# Minibinder variants against a uracil-DNA glycosylase-like domain

The target is a uracil-DNA glycosylase-like domain-containing protein, possibly just one domain of it.

Target sequence: MKIQSFPSISDANAKILILGTMPGAQSLTLNEYYGNRRNHFWQLLFAIFNEPYTTDYQEKKSLLLKNHIALWDVLQDCVREGSLDSAILQEVPNDFTNFLKAHPNITHIFFNGQQAAKFFKKYVTVDNNYTLVTLPSTSPANAGISYEGKLKAWRQILR

Its site comprises a helical patch (A25, Q26, T29, L30) and loops that include N36 to R38, E81 to S86, and S139 to A143.

The starting design is a 93-residue minibinder: QKIFDLDKPELYELEDGLFDFLGALNYKYKGGKLSLSEAESEARSAVEAAFKNYPKDKKYFMGVADRTVALFSKPDFDFDKYDDKEWEKLDAQ

Modelled complex:
């Protein structure tokens, strides 16, 4: 019913921030960002940074940190009714004011899908210093764009 | 039957949510936090809720859920190795 998102994967050297909305069921169960193997997120990132893909979550986190990427979600917690498809209710955003102060080198914020961008715009006020970019969702539900199309768009996370 | 063609994007999201939920049930089952009969009940409840406005698709995905959960107890079953093409196989039936 009430679900809580994860702490960020980040350090003070982050140059970009990548945001989803909330973790899915497999991610919550595994306690891992993008734990659903059918989600292209990790595959895309390893390809973009020319590293061989791995399922090792510590290596996934290391890929983010060594490439100066902060990973988080827009929502801190919410209520999700039913099992799968309930509208997100009682959503509470994460504290971006304090987060961005702690990560002063972030200049670009990338949204994994339109819903993350929509919630961010609704709940978060940031200075005009940030470039906000919405990327095609890495979810398998985004069947209208090929893996190669997602890869091309997601290369924008390279500075 | 063309239940999941590109003209019905909401059904793709429902399918994605179902398979994500089934994956979560598999992990709970393997971890000893969920019995097989509890997994069957939760999977059926998930299909009922997700597809209540799509009765034809609901019947189809009830079968998918039952067959998927039946695999949980097989010693060599690995949900993480499910191919995205599993949907294509079921669609061809």
């Amino acid at each position: 019913m009430k679900i809580q998102s994860f702490p960020s994967i980040s350090d003070a050297n982050a140059k970009i921030l990548i945001l989803g909305t909330m973790p899915g069921a497999q991610s919550l169960t595994l306690n891992e960002y993008y734990g659903n193997r059918r989600n292209h997120f990790w595959q895309l990132l390893f390809a973009i940074f020319n590293e061989p893909y791995t399922t090792d979550y510590q290596e996934k986190k290391s890929l983010l940190l060594k490439n100066h990427i902060a990973l988080w979600d827009v929502l801190q917690d919410c209520v999700r009714e039913g099992s799968l498809d309930s509208a997100i209710l009682q959503e509470v955003p994460n504290d971006f004011t304090n987060f961005l102060k702690a990560h002063p080198n972030i200049t670009h914020i990338f949204f994994n899908g339109q819903q993350a961008a929509k919630f961010f715009k609704k709940y978060v006020t940031v200075d005009n210093n940030y470039t906000l970019v919405t990327l095609p969702s890495t979810s398998p539900a985004n069947a209208g764009i090929s893996y190669e199309g997602k890869l091309k768009a997601w290369r924008q996370i390279l500075r | 039957q063309k239940i999941f063609d590109l003209d019905k994007p909401e059904l793709y999201e429902l399918e994605d949510g179902l398979f994500d939920f089934l994956g979560a049930l598999n992990y709970k089952y393997k971890g000893g936090k969920l019995s097989l009969s509890e997994a069957e009940s939760e999977a059926r409840s998930a299909v009922e809720a997700a597809f209540k406005n799509y009765p034809k698709d609901k019947k189809y995905f009830m079968g998918v859920a039952d067959r998927t959960v039946a695999l949980f107890s097989k010693p060599d079953f690995d949900f993480d190795k499910y191919d995205d093409k599993e949907w294509e196989k079921l669609d061809a039936q």

All structures and effects on binding here are a model's plausible guesses, and none has been measured. Each variant is compared with the baseline, the best design up to that point. Residues below belong to the binder unless marked as the target's.

## L14R and G17S

The predicted call on L14R with G17S is greatly enhanced binding. In helix 1, L14 has no steady contact and G17 only grazes target L84. Both replacements pack against that leucine, and S17 also meets target S83. Better coverage of this loop probably helps, though neither edit is isolated. Both enter the baseline.

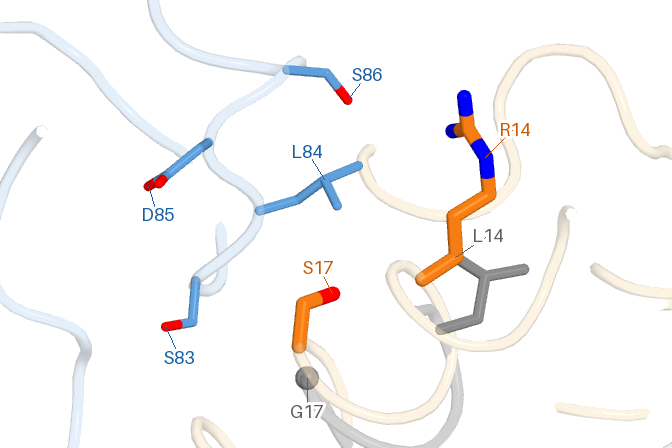
L14R and G17S beside target S83 to S86, with old side chains gray, new ones orange and target residues blue. Dashes in these pictures mark polar contacts in a single prediction; a bond that most other predictions lack is treated as absent in the text.

## D16E and D80T

For D16E with D80T, the predicted outcome is a large loss of affinity. The longer E16 keeps the salt bridge to target R38 but loses the hydrogen bond to target S139. In helix 4, T80 trades a salt bridge with target R37 for a backbone hydrogen bond. Either loss could matter, and both aspartates stay.

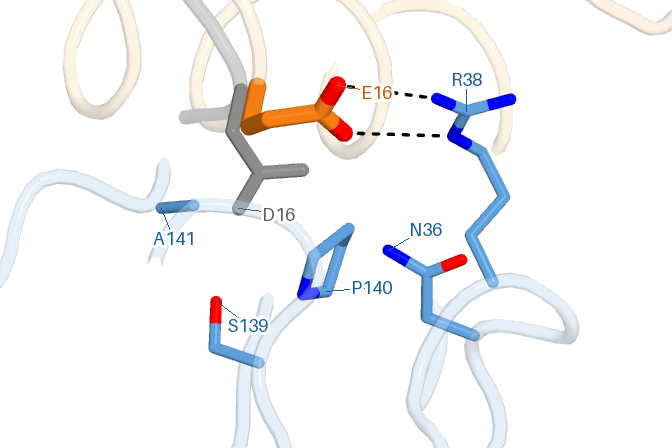
D16E among target N36, R38 and S139 to A141.

## E13G, Y27V and A46H

With E13G, Y27V and A46H, modelled recognition of the target is far poorer. G13 gives up packing on target L84, and V27 retains target T29 and L30 but not Q26. H46, like alanine, only brushes target G82. D16 also loses its bonds to target R38 and S139, so trimming helix 1 may disturb its seating.

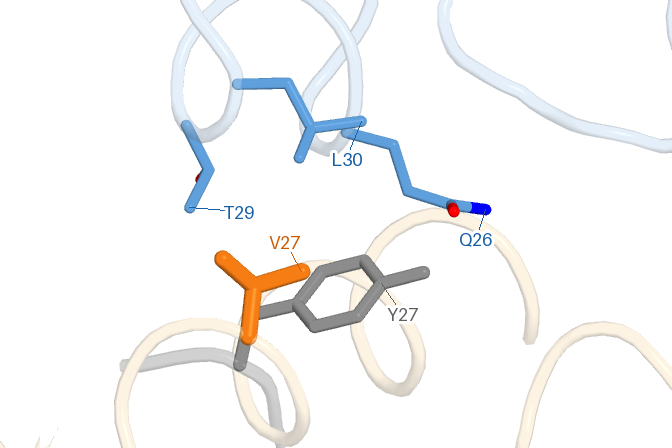
Y27V beside target Q26, T29 and L30.

## D91K

D91K in the binder is predicted to weaken binding. Neither side chain at this helix 4 position steadily touches the target. Elsewhere, D84 gains a salt bridge with target R38, while D20 loses hydrogen bonds to target Q26 and N36. No direct contact explains the result, and the baseline stands.

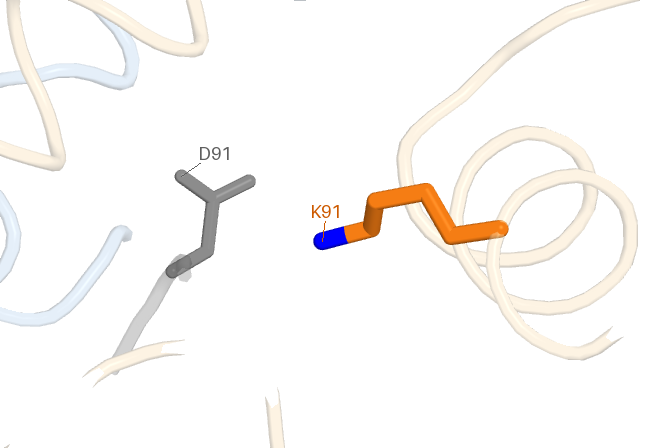
D91K, with the old binder laid onto the new pose and no target residue close enough to draw.

## A24P

The computed grip of the A24P variant loosens sharply. A24 rests against target A25 and Q26, whereas the proline variant cannot be placed reliably. Proline lacks the amide hydrogen a helix needs and may distort helix 1 here.

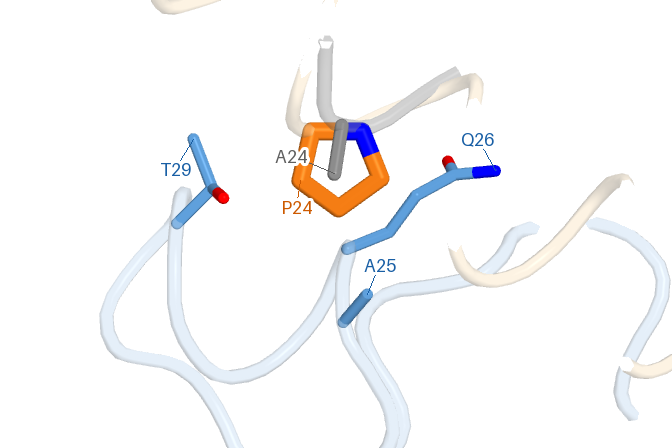
A24P laid onto the earlier pose, near target A25, Q26 and T29.

## E13R, K28Y and A46L

Together, E13R, K28Y and A46L are expected to lower affinity greatly. In the baseline, E13 lies against target L84, while K28 and A46 skim target T29 and G82, respectively. The variant has no dependable pose, so crowding by the larger side chains is only a guess.

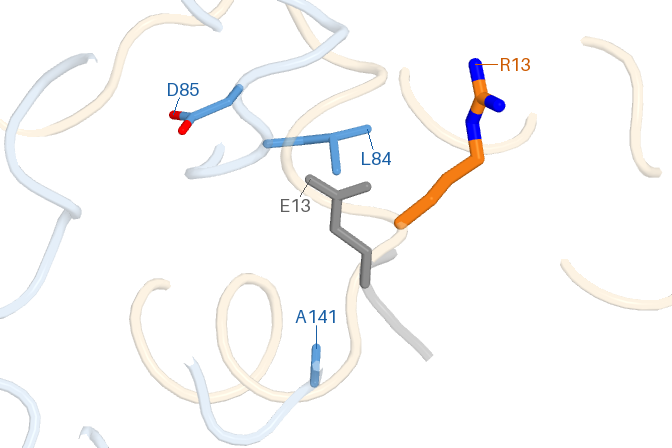
E13R laid onto the earlier pose, near target L84, D85 and A141.

## E13K and F21H

The prediction for E13K with F21H is much reduced binding. K13 still packs on target L84, but H21 largely gives up the phenylalanine's contact with target A25 and G82. D20 also loses hydrogen bonds to target Q26 and N36. Either the charge reversal or the more polar ring could be responsible.

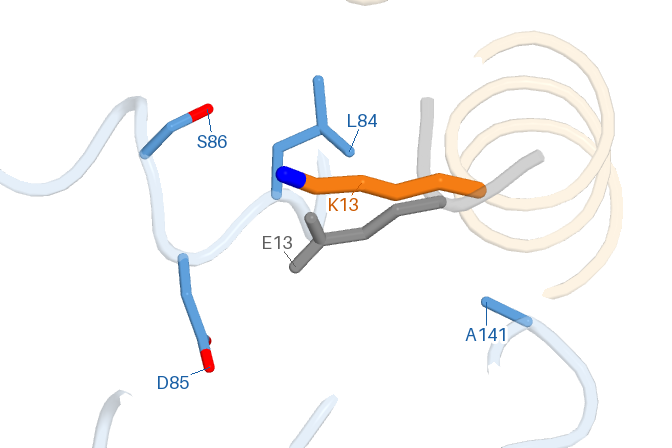
E13K near target L84, D85, S86 and A141.

## E15A, Y27L and G31K

For E15A, Y27L and G31K, the predicted outcome is a gain of affinity. L27 covers target Q26, T29 and L30 as tyrosine does, suggesting that this patch needs no aromatic ring. K31 newly grazes target T29, and position 15 stays out of contact. The contacts explain little, though all three replacements favor helix formation. All join the baseline.

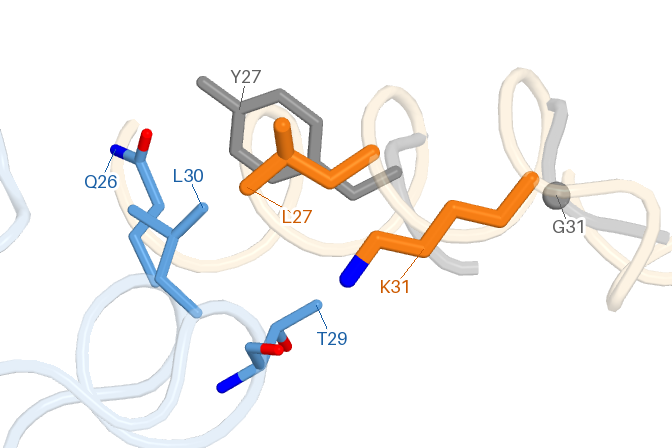
Y27L and G31K beside target Q26, T29 and L30.

## S17K

In the S17K variant, predicted recognition is far poorer. S17 nestles against target S83 and L84 and hydrogen-bonds to the latter's backbone. K17 only brushes target L84 and D85, and seems too long for this close approach to the loop.

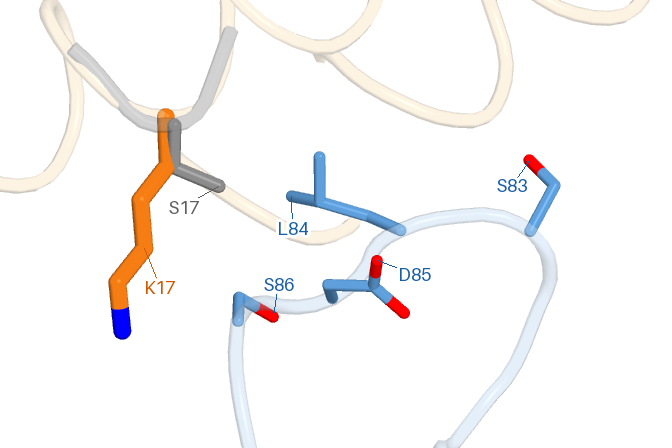
S17K beside target S83 to S86.

## E13D, L27V and K31V

Combining E13D, L27V and K31V weakens modelled binding. Position 13 remains marginal, and V31 loses the lysine's light touch on target T29. Valine at 27 again misses target Q26. Its short reach and weaker helix preference may both contribute.

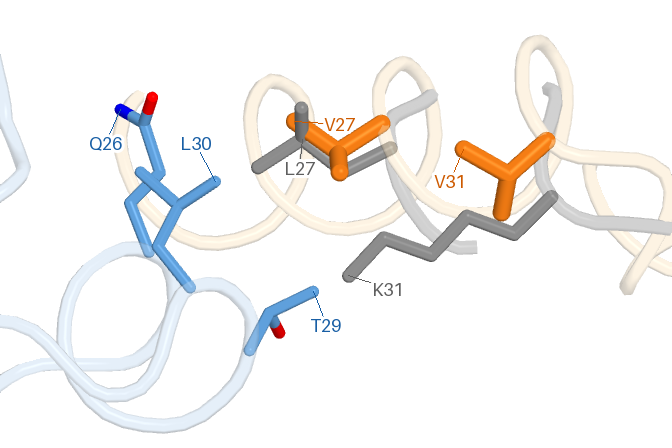
L27V and K31V beside target Q26, T29 and L30.

## F21L, A49L and D84N

With F21L, A49L and D84N, the computed grip is about the same. Position 21 still skims target A25, and N84 stays in faint contact with target R38. In helix 2, L49 adds packing on target E81, without evident net benefit. The edits are not carried forward.

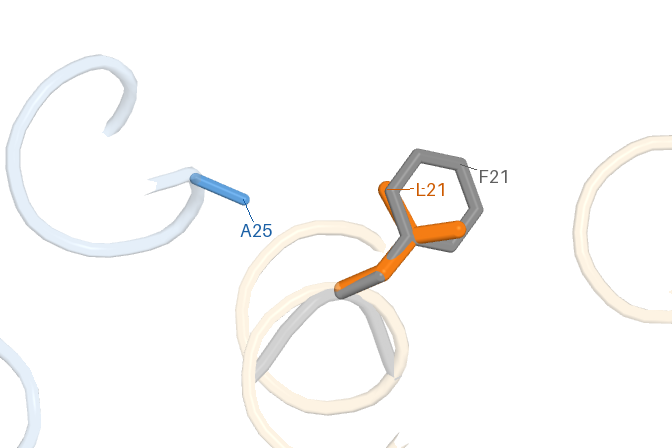
F21L near target A25.

## A24T

A24T is expected to lower affinity greatly. Alanine's fit against target A25 and Q26 gives way to an uncertain pose. As with proline, a bulkier residue less suited to a helix apparently cannot be accommodated.

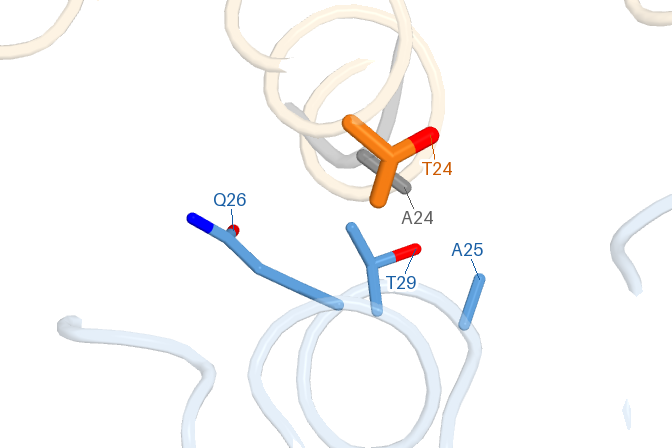
A24T near target A25, Q26 and T29.

## D20A and A50Q

The predicted call on D20A with A50Q is sharply reduced binding, with no trustworthy pose. D20 hydrogen-bonds to the backbone of target A25 and Q26 and to the latter's side chain, which a methyl group cannot do. A50 has no steady contact in the baseline, so D20A is the likelier cause, though it is not tested alone.

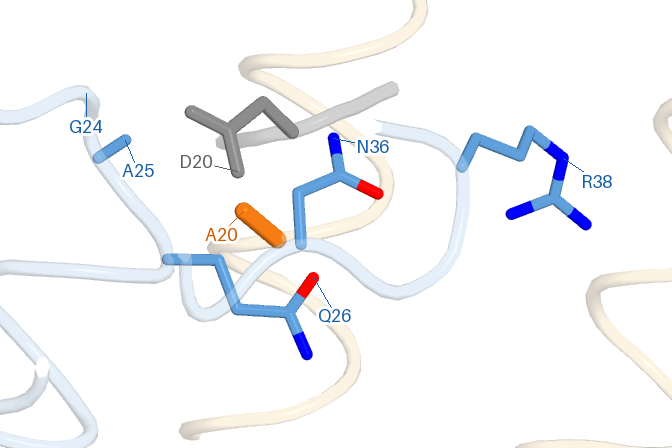
D20A among target G24, A25, Q26, N36 and R38.

## G23S

For G23S, the computed outcome is a large loss of affinity. G23 just touches target Q26, and the serine variant finds no reliable placement. Helix 1 may pass too close to the target here to allow a side chain.

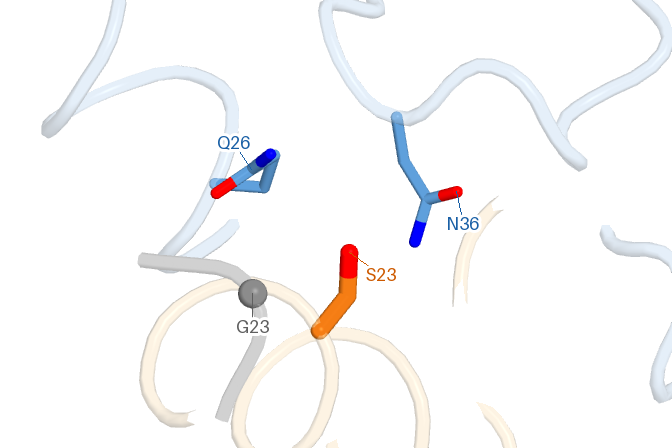
G23S near target Q26 and N36.

## W87Y

In the W87Y variant, modelled recognition is essentially intact. Both rings lie against target R38, suggesting that either aromatic suits the arginine. The baseline keeps W87.

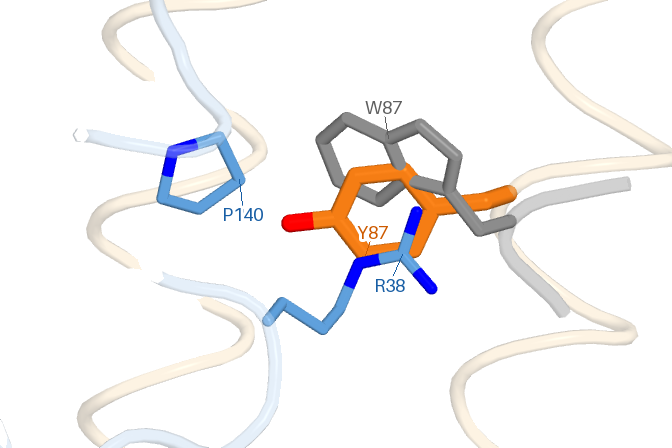
W87Y beside target R38 and P140.

## D91K with A15, L27 and K31 in place

On this baseline, D91K is predicted to strengthen binding, and it is kept. Position 91 still makes no steady contact. Elsewhere, Y12 gains packing on target A141 and E13 on target L84, while D16 exchanges packing on target A141 for a hydrogen bond to target N36. The same edit fares worse on the earlier baseline, so its effect seems indirect and dependent on context.

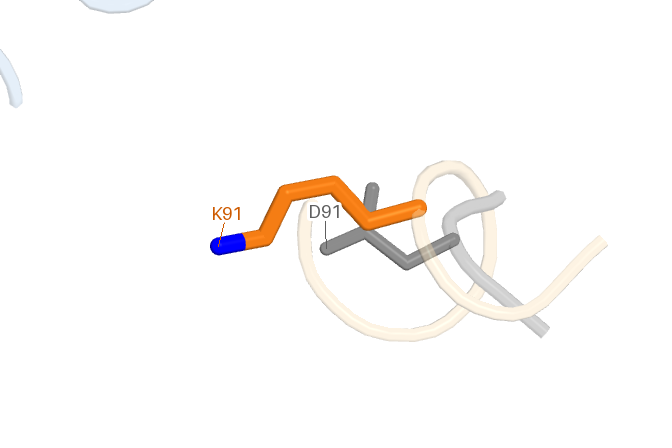
D91K, with no target residue close enough to draw.

## L14R, E15A, G17S, Y27L, G31K and D91K together

The best design carries these six edits. Its predicted binding is far better than that of the start, and its interface is modelled with confidence.

Final sequence: QKIFDLDKPELYERADSLFDFLGALNLKYKKGKLSLSEAESEARSAVEAAFKNYPKDKKYFMGVADRTVALFSKPDFDFDKYDDKEWEKLKAQ

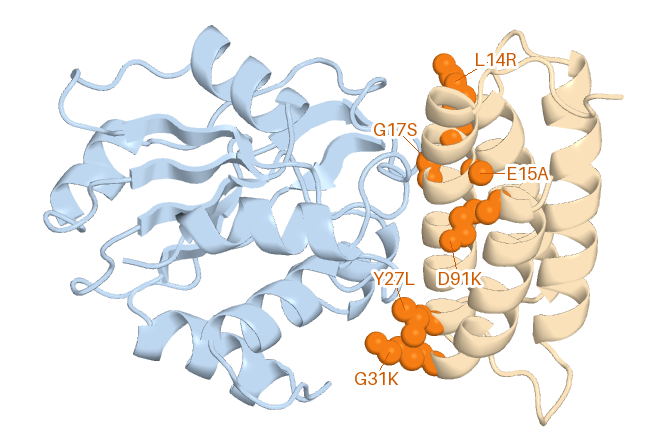
The final complex, with the target pale blue, the binder pale orange and side chains that differ from the start as orange spheres.

The predictions favor a closely seated helix 1 with well-placed polar groups: aspartate at 20 for the backbone of target A25 and Q26, aspartate at 16 for target N36, R38 and S139, and serine at 17 for the backbone of target S83 and L84. The long side chains of E13 and R14 cover target L84, and leucine at 27 spans target Q26, T29 and L30. Helix 4 meets target R37 and R38 with acidic D80 and D83 and an aromatic residue at 87.

The predictions most clearly disfavor replacing G23 with serine, A24 with proline or threonine, or S17 with lysine, so these positions are best kept small. Valine at 27 and replacements of E13, D16, D20 or D80 also look worth avoiding, although that evidence comes only from combined edits.